User: Which surface of the target does this minibinder cover? The target is a histone acetyltransferase HPA2-like acetyltransferase from Bacilli.

Target sequence: MMIKPLETKSEILGKAYVHWKSWQEAYADLLPQEFLKKTYTLESCQDWAVRYPKNILIAVMDDKVVGFACYCSSSQEDLQGAGELYALYVLADYYDQKIGYQLMQAALEKLQSYETVTLWVLEGNARAVAFYEKVGFRFDGVKKTVNLGAERTEYRMIFKQKERENG

Starting binder: MYPAYRLPEEELEEFIKYIFEKNGIKSISKKTKKKLIKEAKKENGNFAAAMLFLLEYIKKKQQ

In silico complex, binder last:
Amino acid sequence: MMIKPLETKSEILGKAYVHWKSWQEAYADLLPQEFLKKTYTLESCQDWAVRYPKNILIAVMDDKVVGFACYCSSSQEDLQGAGELYALYVLADYYDQKIGYQLMQAALEKLQSYETVTLWVLEGNARAVAFYEKVGFRFDGVKKTVNLGAERTEYRMIFKQKERENG
Amino acid sequence: MYPAYRLPEEELEEFIKYIFEKNGIKSISKKTKKKLIKEAKKENGNFAAAMLFLLEYIKKKQQ
Repeated sequence: MMIKPLETKSEILGKAYVHWKSWQEAYADLLPQEFLKKTYTLESCQDWAVRYPKNILIAVMDDKVVGFACYCSSSQEDLQGAGELYALYVLADYYDQKIGYQLMQAALEKLQSYETVTLWVLEGNARAVAFYEKVGFRFDGVKKTVNLGAERTEYRMIFKQKERENG
Repeated sequence: MYPAYRLPEEELEEFIKYIFEKNGIKSISKKTKKKLIKEAKKENGNFAAAMLFLLEYIKKKQQ
């Protein structure tokens, strides 16, 4: 298994598949069925991935993209100078192989110049929360609502990277 | 095992352009673009929520 930056056209299409498949599985009961079926299609995910392939790390197993992470500098008003992990997805068939952890560590390395790294998690996602807490993320009390066909709450978590040694 | 898929502001601008082009609308005024970015930020930049909002906006404009 290898973690690497997104580079080739084949890898871009693979990332799009992970994005699309993960949303079909994870949000089947949360998004309108017509929207998932007719709008949030594989072709839409492919079109977006081709259009915006920057700042993406992929996990590759047996020449197949099985996960990805997206990272950036945060533009949130109350978190000046923070980094952000704004997407992290792994195909369900590969969950028990620590791919999410390896993607997280690689993304944090890309963000190593930031003392604070943030992410948002959807309410009710206890498995993701447990994973992020094990990495060292904590809720900071900030939340927002989003409309996914029904109103849902997203919660912000933050991670303080290691203090530099005084020396 | 998922953070929300949250589009950063610079991606939101490109995402709005993408959704409009996909629906046959090639240009967007600066005023309209600024308004739509603001509305997408109310959805926390969530990929699916932003897409739903933009498609509804386009549908209303085409009536």

Model: It covers several strands and their neighboring helices, a surface rich in aromatic side chains. The binder's N-terminal loop runs along target Tyr86 to Tyr89, its first helix lies against target Trp48, and its third helix meets target Phe35. All structures and binding effects here are inferred by computation, not observed.

User: What does A4K/A48S/A49Q do?

Model: The calculation strongly disfavors it. Binder Ala4 originally sits against target Trp120, and binder Ala48 against target Trp23 and Leu31. Larger or more polar groups may fit poorly there, but the variant has no reliable placement to check.

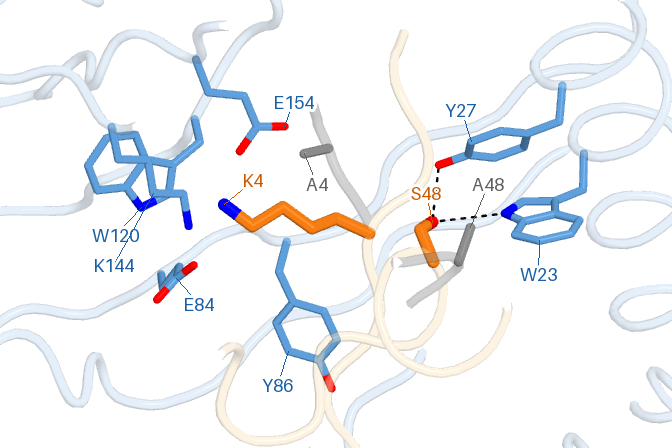
A4K/A48S near target Trp23 and Trp120, with old side chains gray, new ones orange and target residues blue. These views use one predicted model apiece and draw its polar contacts as dashes; the text goes by what most predictions agree on, which may be fewer bonds.

User: And R6L/N44H/L52H?

Model: It is heavily disfavored, and its binding geometry is uncertain. Leucine cannot keep binder Arg6's salt bridge to target Glu84. The histidines replace a hydrogen-bond partner of target Glu154 and a nonpolar neighbor of target Phe35, so any substitution could contribute.

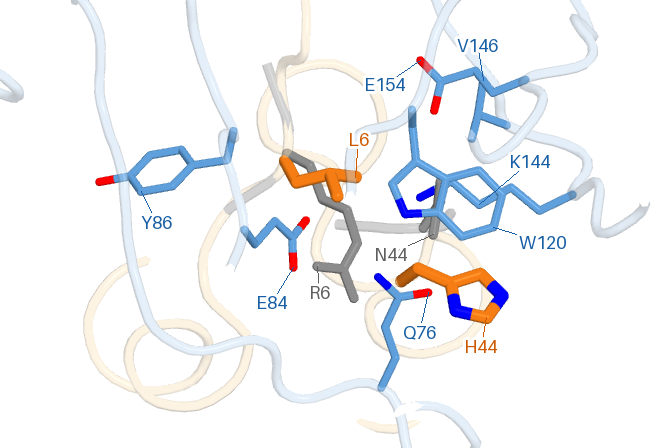
R6L/N44H near target Glu84, Trp120 and Glu154.

User: What about Y5L alone, in the N-terminal loop?

Model: This variant is disfavored. Leucine still touches target His19, Trp23 and Tyr89, but loses Phe68, Tyr86 and the hydrogen bond to Lys15. It probably fills this aromatic pocket less completely.

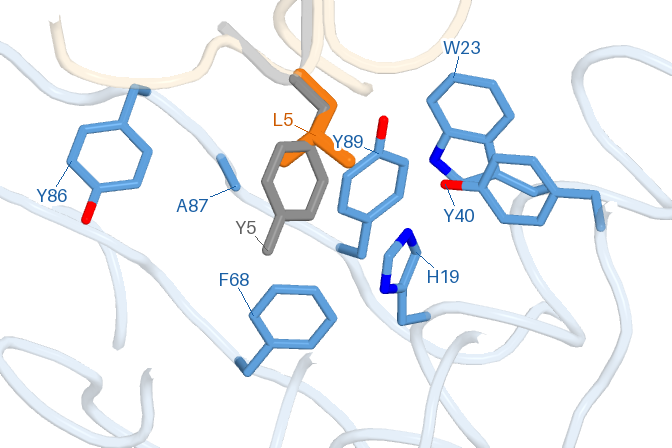
Y5L among target His19, Phe68 and Tyr86.

User: How does E14D fare in the first helix?

Model: The calculation is about neutral, so the starting design remains the incumbent, the best so far. The shorter acid trades contact with target Trp48 and a salt bridge to target Arg51 for a hydrogen bond to target Tyr52.

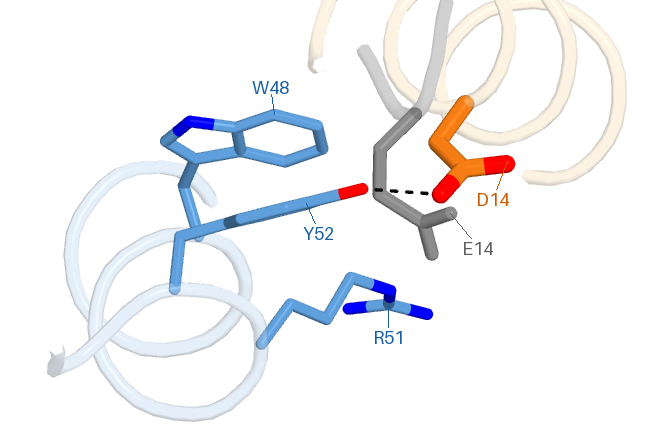
E14D beside target Trp48, Arg51 and Tyr52.

User: What happens with E11Y/F15S/N44D?

Model: It is strongly disfavored, with no dependable modelled complex. Serine removes a ring that rests on target Trp48, and aspartate puts negative charge where binder Asn44 bonds to target Glu154. Both are plausible costs, though neither is isolated.

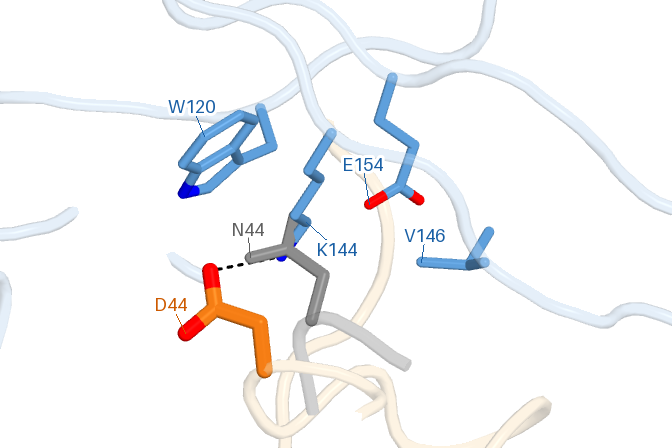
N44D near target Lys144 and Glu154.

User: And Y5F/E11I/K22H?

Model: The calculation disfavors it by a wide margin. Binder Phe5 and Ile11 preserve the packing but lose hydrogen bonds to target Lys15 and Tyr86, while binder His22 gains one to target Asp47. Packing on target Trp48 also thins elsewhere, which may add to the cost.

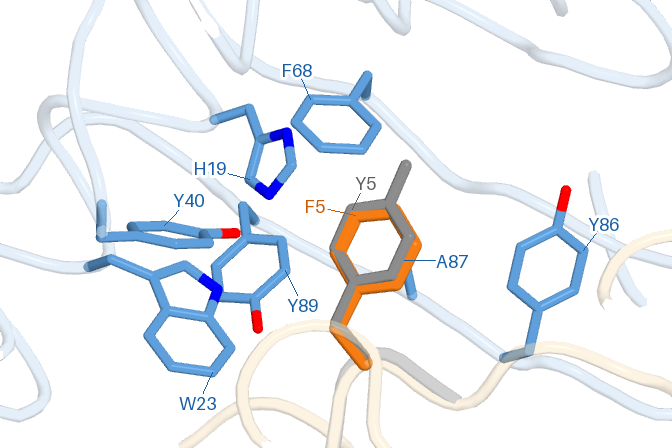
Y5F among target His19, Trp23 and Tyr89.

User: What comes of N44M/A49F/L55V?

Model: It is sharply disfavored and cannot be positioned with confidence. Methionine gives up binder Asn44's bond to target Glu154. In the third helix, phenylalanine may crowd target Val146 to Leu148, which alanine only grazes, and valine may fall short of target Thr39.

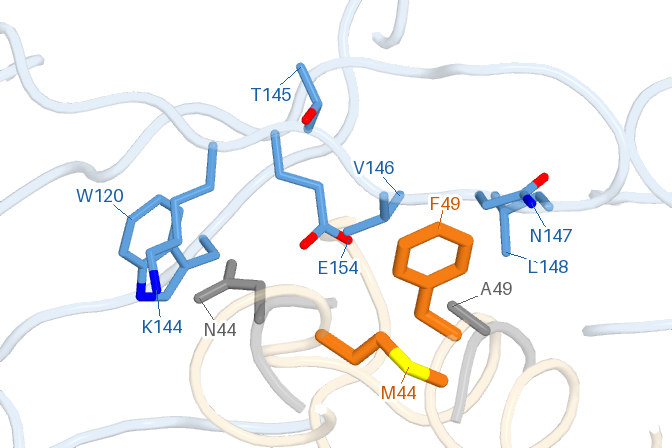
N44M/A49F laid onto the earlier design's pose, near target Val146, Leu148 and Glu154.

User: How about P3V/A4P/E43Q?

Model: The calculation favors it, and it becomes the incumbent. Unlike proline, binder Val3 has a backbone NH to donate. It forms a backbone hydrogen bond with target Leu88 and extends its packing to target Leu85, Tyr86 and Leu119. Binder Pro4 loses the backbone bond to target Trp120, while binder Gln43 keeps the bond to target Asn147. Better strand pairing may explain the gain, but the substitutions are not tested separately.

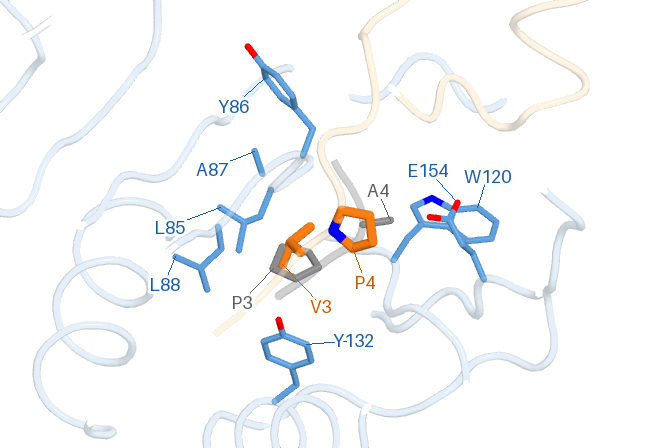
P3V/A4P beside target Leu88, Trp120 and Tyr132.

User: From there, what does E14L/N44I/M51N do?

Model: This variant is strongly disfavored. Binder Leu14 loses the salt bridge to target Arg51, and binder Ile44 lets go of target Trp120, Lys144 and Glu154. Binder Asn51 bonds to target Thr39's backbone but leaves target Phe35. Polarity seems poorly matched to these sites.

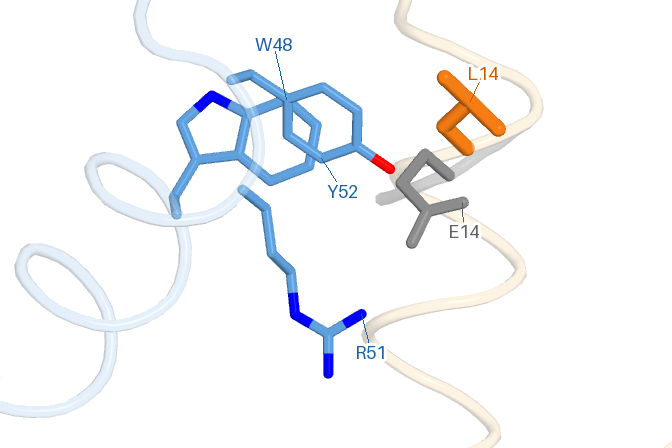
E14L beside target Arg51 and Tyr52.

User: What if E14D is made on this incumbent?

Model: Here it is favored and carried forward. Aspartate again exchanges target Trp48 and Arg51 for a hydrogen bond to Tyr52, and this time binder Glu11 gains a bond to target Trp48. The same local exchange is neutral in the starting design, so its value appears to depend on the surrounding sequence.

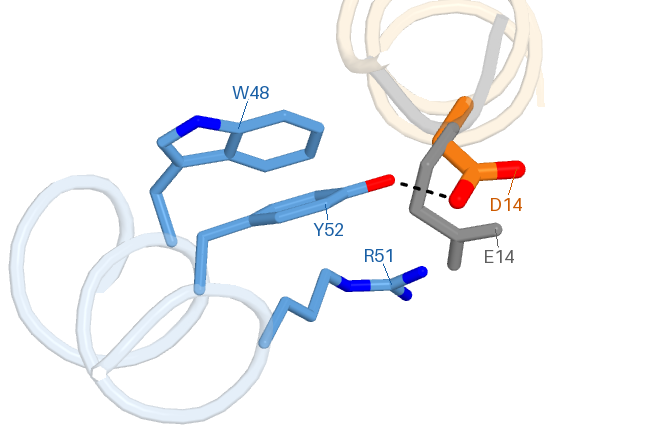
E14D with target Trp48, Arg51 and Tyr52.

User: And F47L, in the third helix?

Model: Even alone, it is heavily disfavored. Binder Phe47 nestles among target His19, Tyr40 and Trp48, whereas leucine hardly reaches them. A broad ring seems necessary to span this aromatic cluster.

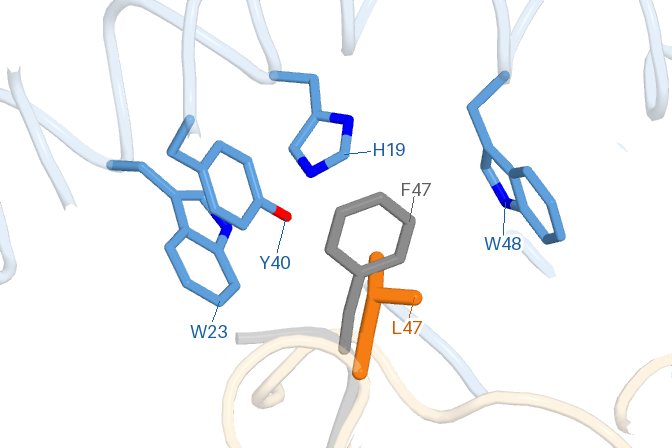
F47L among target His19, Tyr40 and Trp48.

User: What about K33I/A48G/L55F?

Model: The calculation favors this variant, making it the incumbent. Binder Phe55 lies against target Glu34 and Phe35, where leucine meets Phe35 and Thr39. Binder Gly48 gives up most of alanine's packing, and binder Ile33, like the lysine before it, makes no lasting contact. Binder Ala49 now reaches target Leu148, so the helix may settle differently, though no single substitution can take the credit.

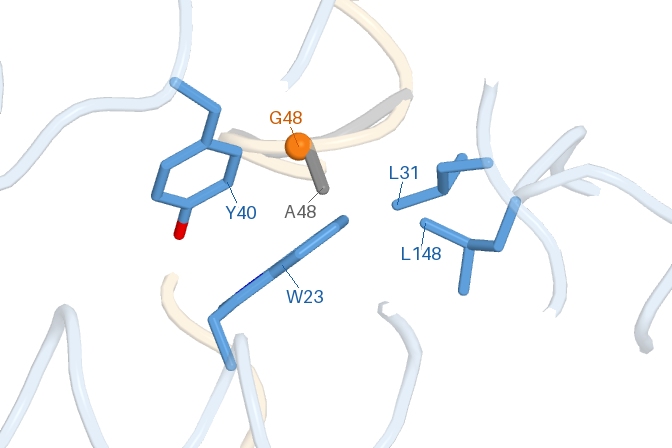
A48G near target Trp23, Tyr40 and Leu148.

User: How does M51L compare?

Model: It is disfavored. Leucine touches target Phe35, Thr39 and Tyr40 just as methionine does, although binder Ile19 loses target Thr39. The contacts offer little explanation.

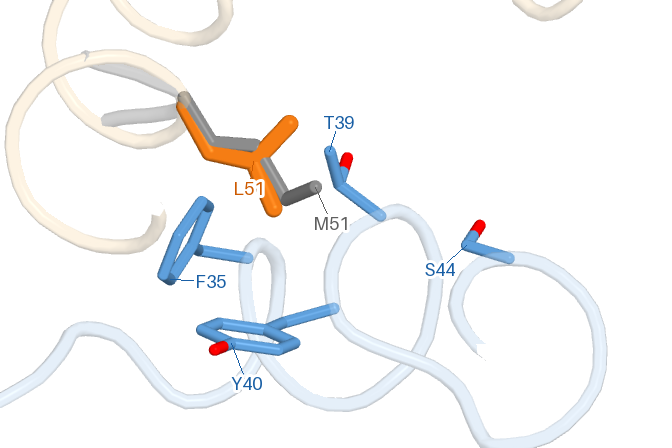
M51L beside target Phe35, Thr39 and Tyr40.

User: And N46Y, in the loop before that helix?

Model: The calculation strongly disfavors it. Tyrosine retains the hydrogen bond to target Glu154 and adds packing on target Val146, but contacts with target Gln76, Trp48 and Ser44 drop away elsewhere. The bulky ring may shift the binder.

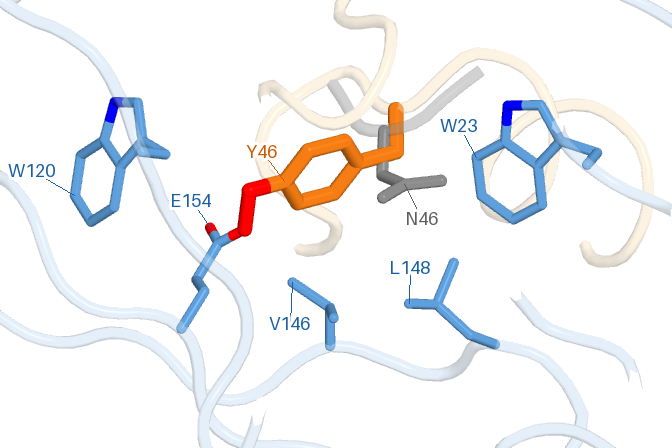
N46Y near target Val146 and Glu154.

User: What does K22L change?

Model: It is neither favored nor disfavored, so the incumbent stays. Binder Lys22's salt bridge to target Glu43 disappears, while one forms between binder Glu21 and target Arg51, perhaps compensating.

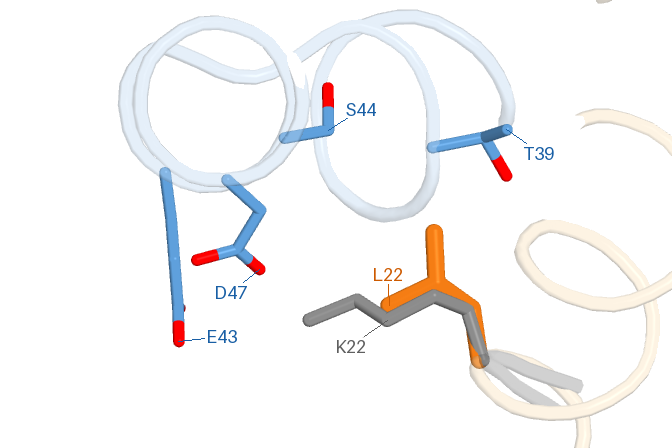
K22L near target Thr39, Glu43 and Ser44.

User: How about P4G/P8V/E9L?

Model: It is disfavored by a large margin. Local contacts change little: binder Val8 still meets target Tyr86, and binder positions 4 and 9 only brush the surface. Removing the prolines may loosen the loop, and the first helix loses some of its hold on target Trp48.

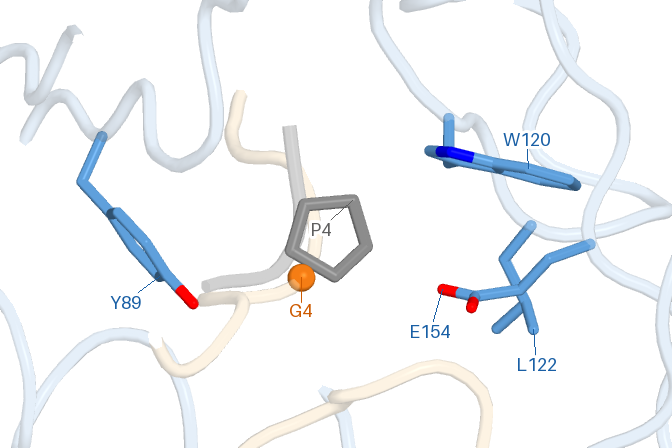
P4G near target Tyr89 and Trp120.

User: And Y2I/R6N/Q43M?

Model: This variant is strongly disfavored, and no trustworthy pose emerges. It removes the binder ring lying against target Val90, Tyr95 and Phe131, the charge paired with target Glu84, and the glutamine bonded to target Asn147. Their separate costs are unknown.

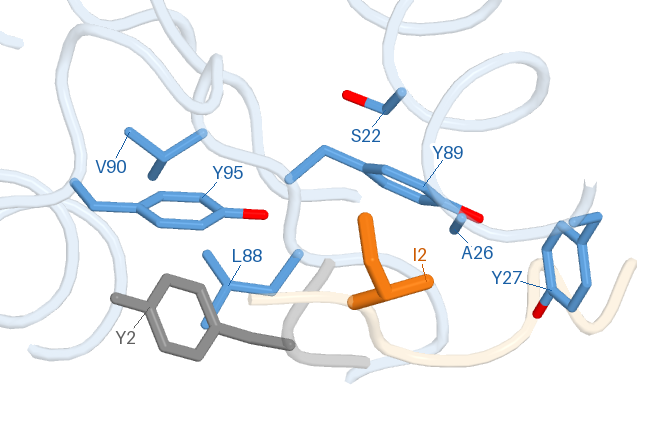
Y2I near target Leu88, Val90 and Tyr95.

User: Which design comes out best overall?

Model: The one carrying P3V/A4P/E14D/K33I/E43Q/A48G/L55F. The calculation strongly favors it over the start, and its interface is predicted with confidence.

Final binder: MYVPYRLPEEELEDFIKYIFEKNGIKSISKKTIKKLIKEAKKQNGNFGAAMLFLFEYIKKKQQ

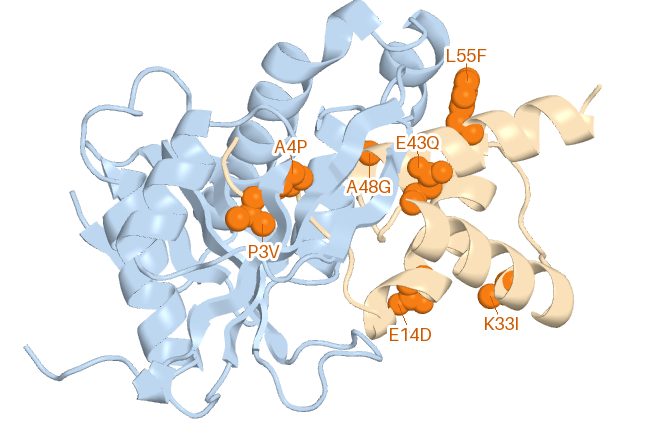
The final complex, with the target pale blue, the binder pale orange and the changed side chains as orange spheres.

User: What does this target want from a binder?

Model: The predictions favor an N-terminal loop whose backbone pairs with target Tyr86 and Leu88, with aromatic binder Tyr2 and Tyr5, nonpolar Val3, and a positive Arg6 facing target Glu84. Against the target's helices, they favor rings at binder Phe47 and probably Phe15 and Phe55, methionine at 51, and hydrogen-bonding acids at Glu11 and Asp14. Near target Glu154, they favor the small amides of binder Asn44 and Asn46, although position 44 only ever changes alongside others.

The clearest things to avoid for predicted binding are leucine at binder positions 5, 47 or 51 and a bulky tyrosine at 46. Less directly, the combined variants argue against removing the binder's loop prolines or its Arg6 charge.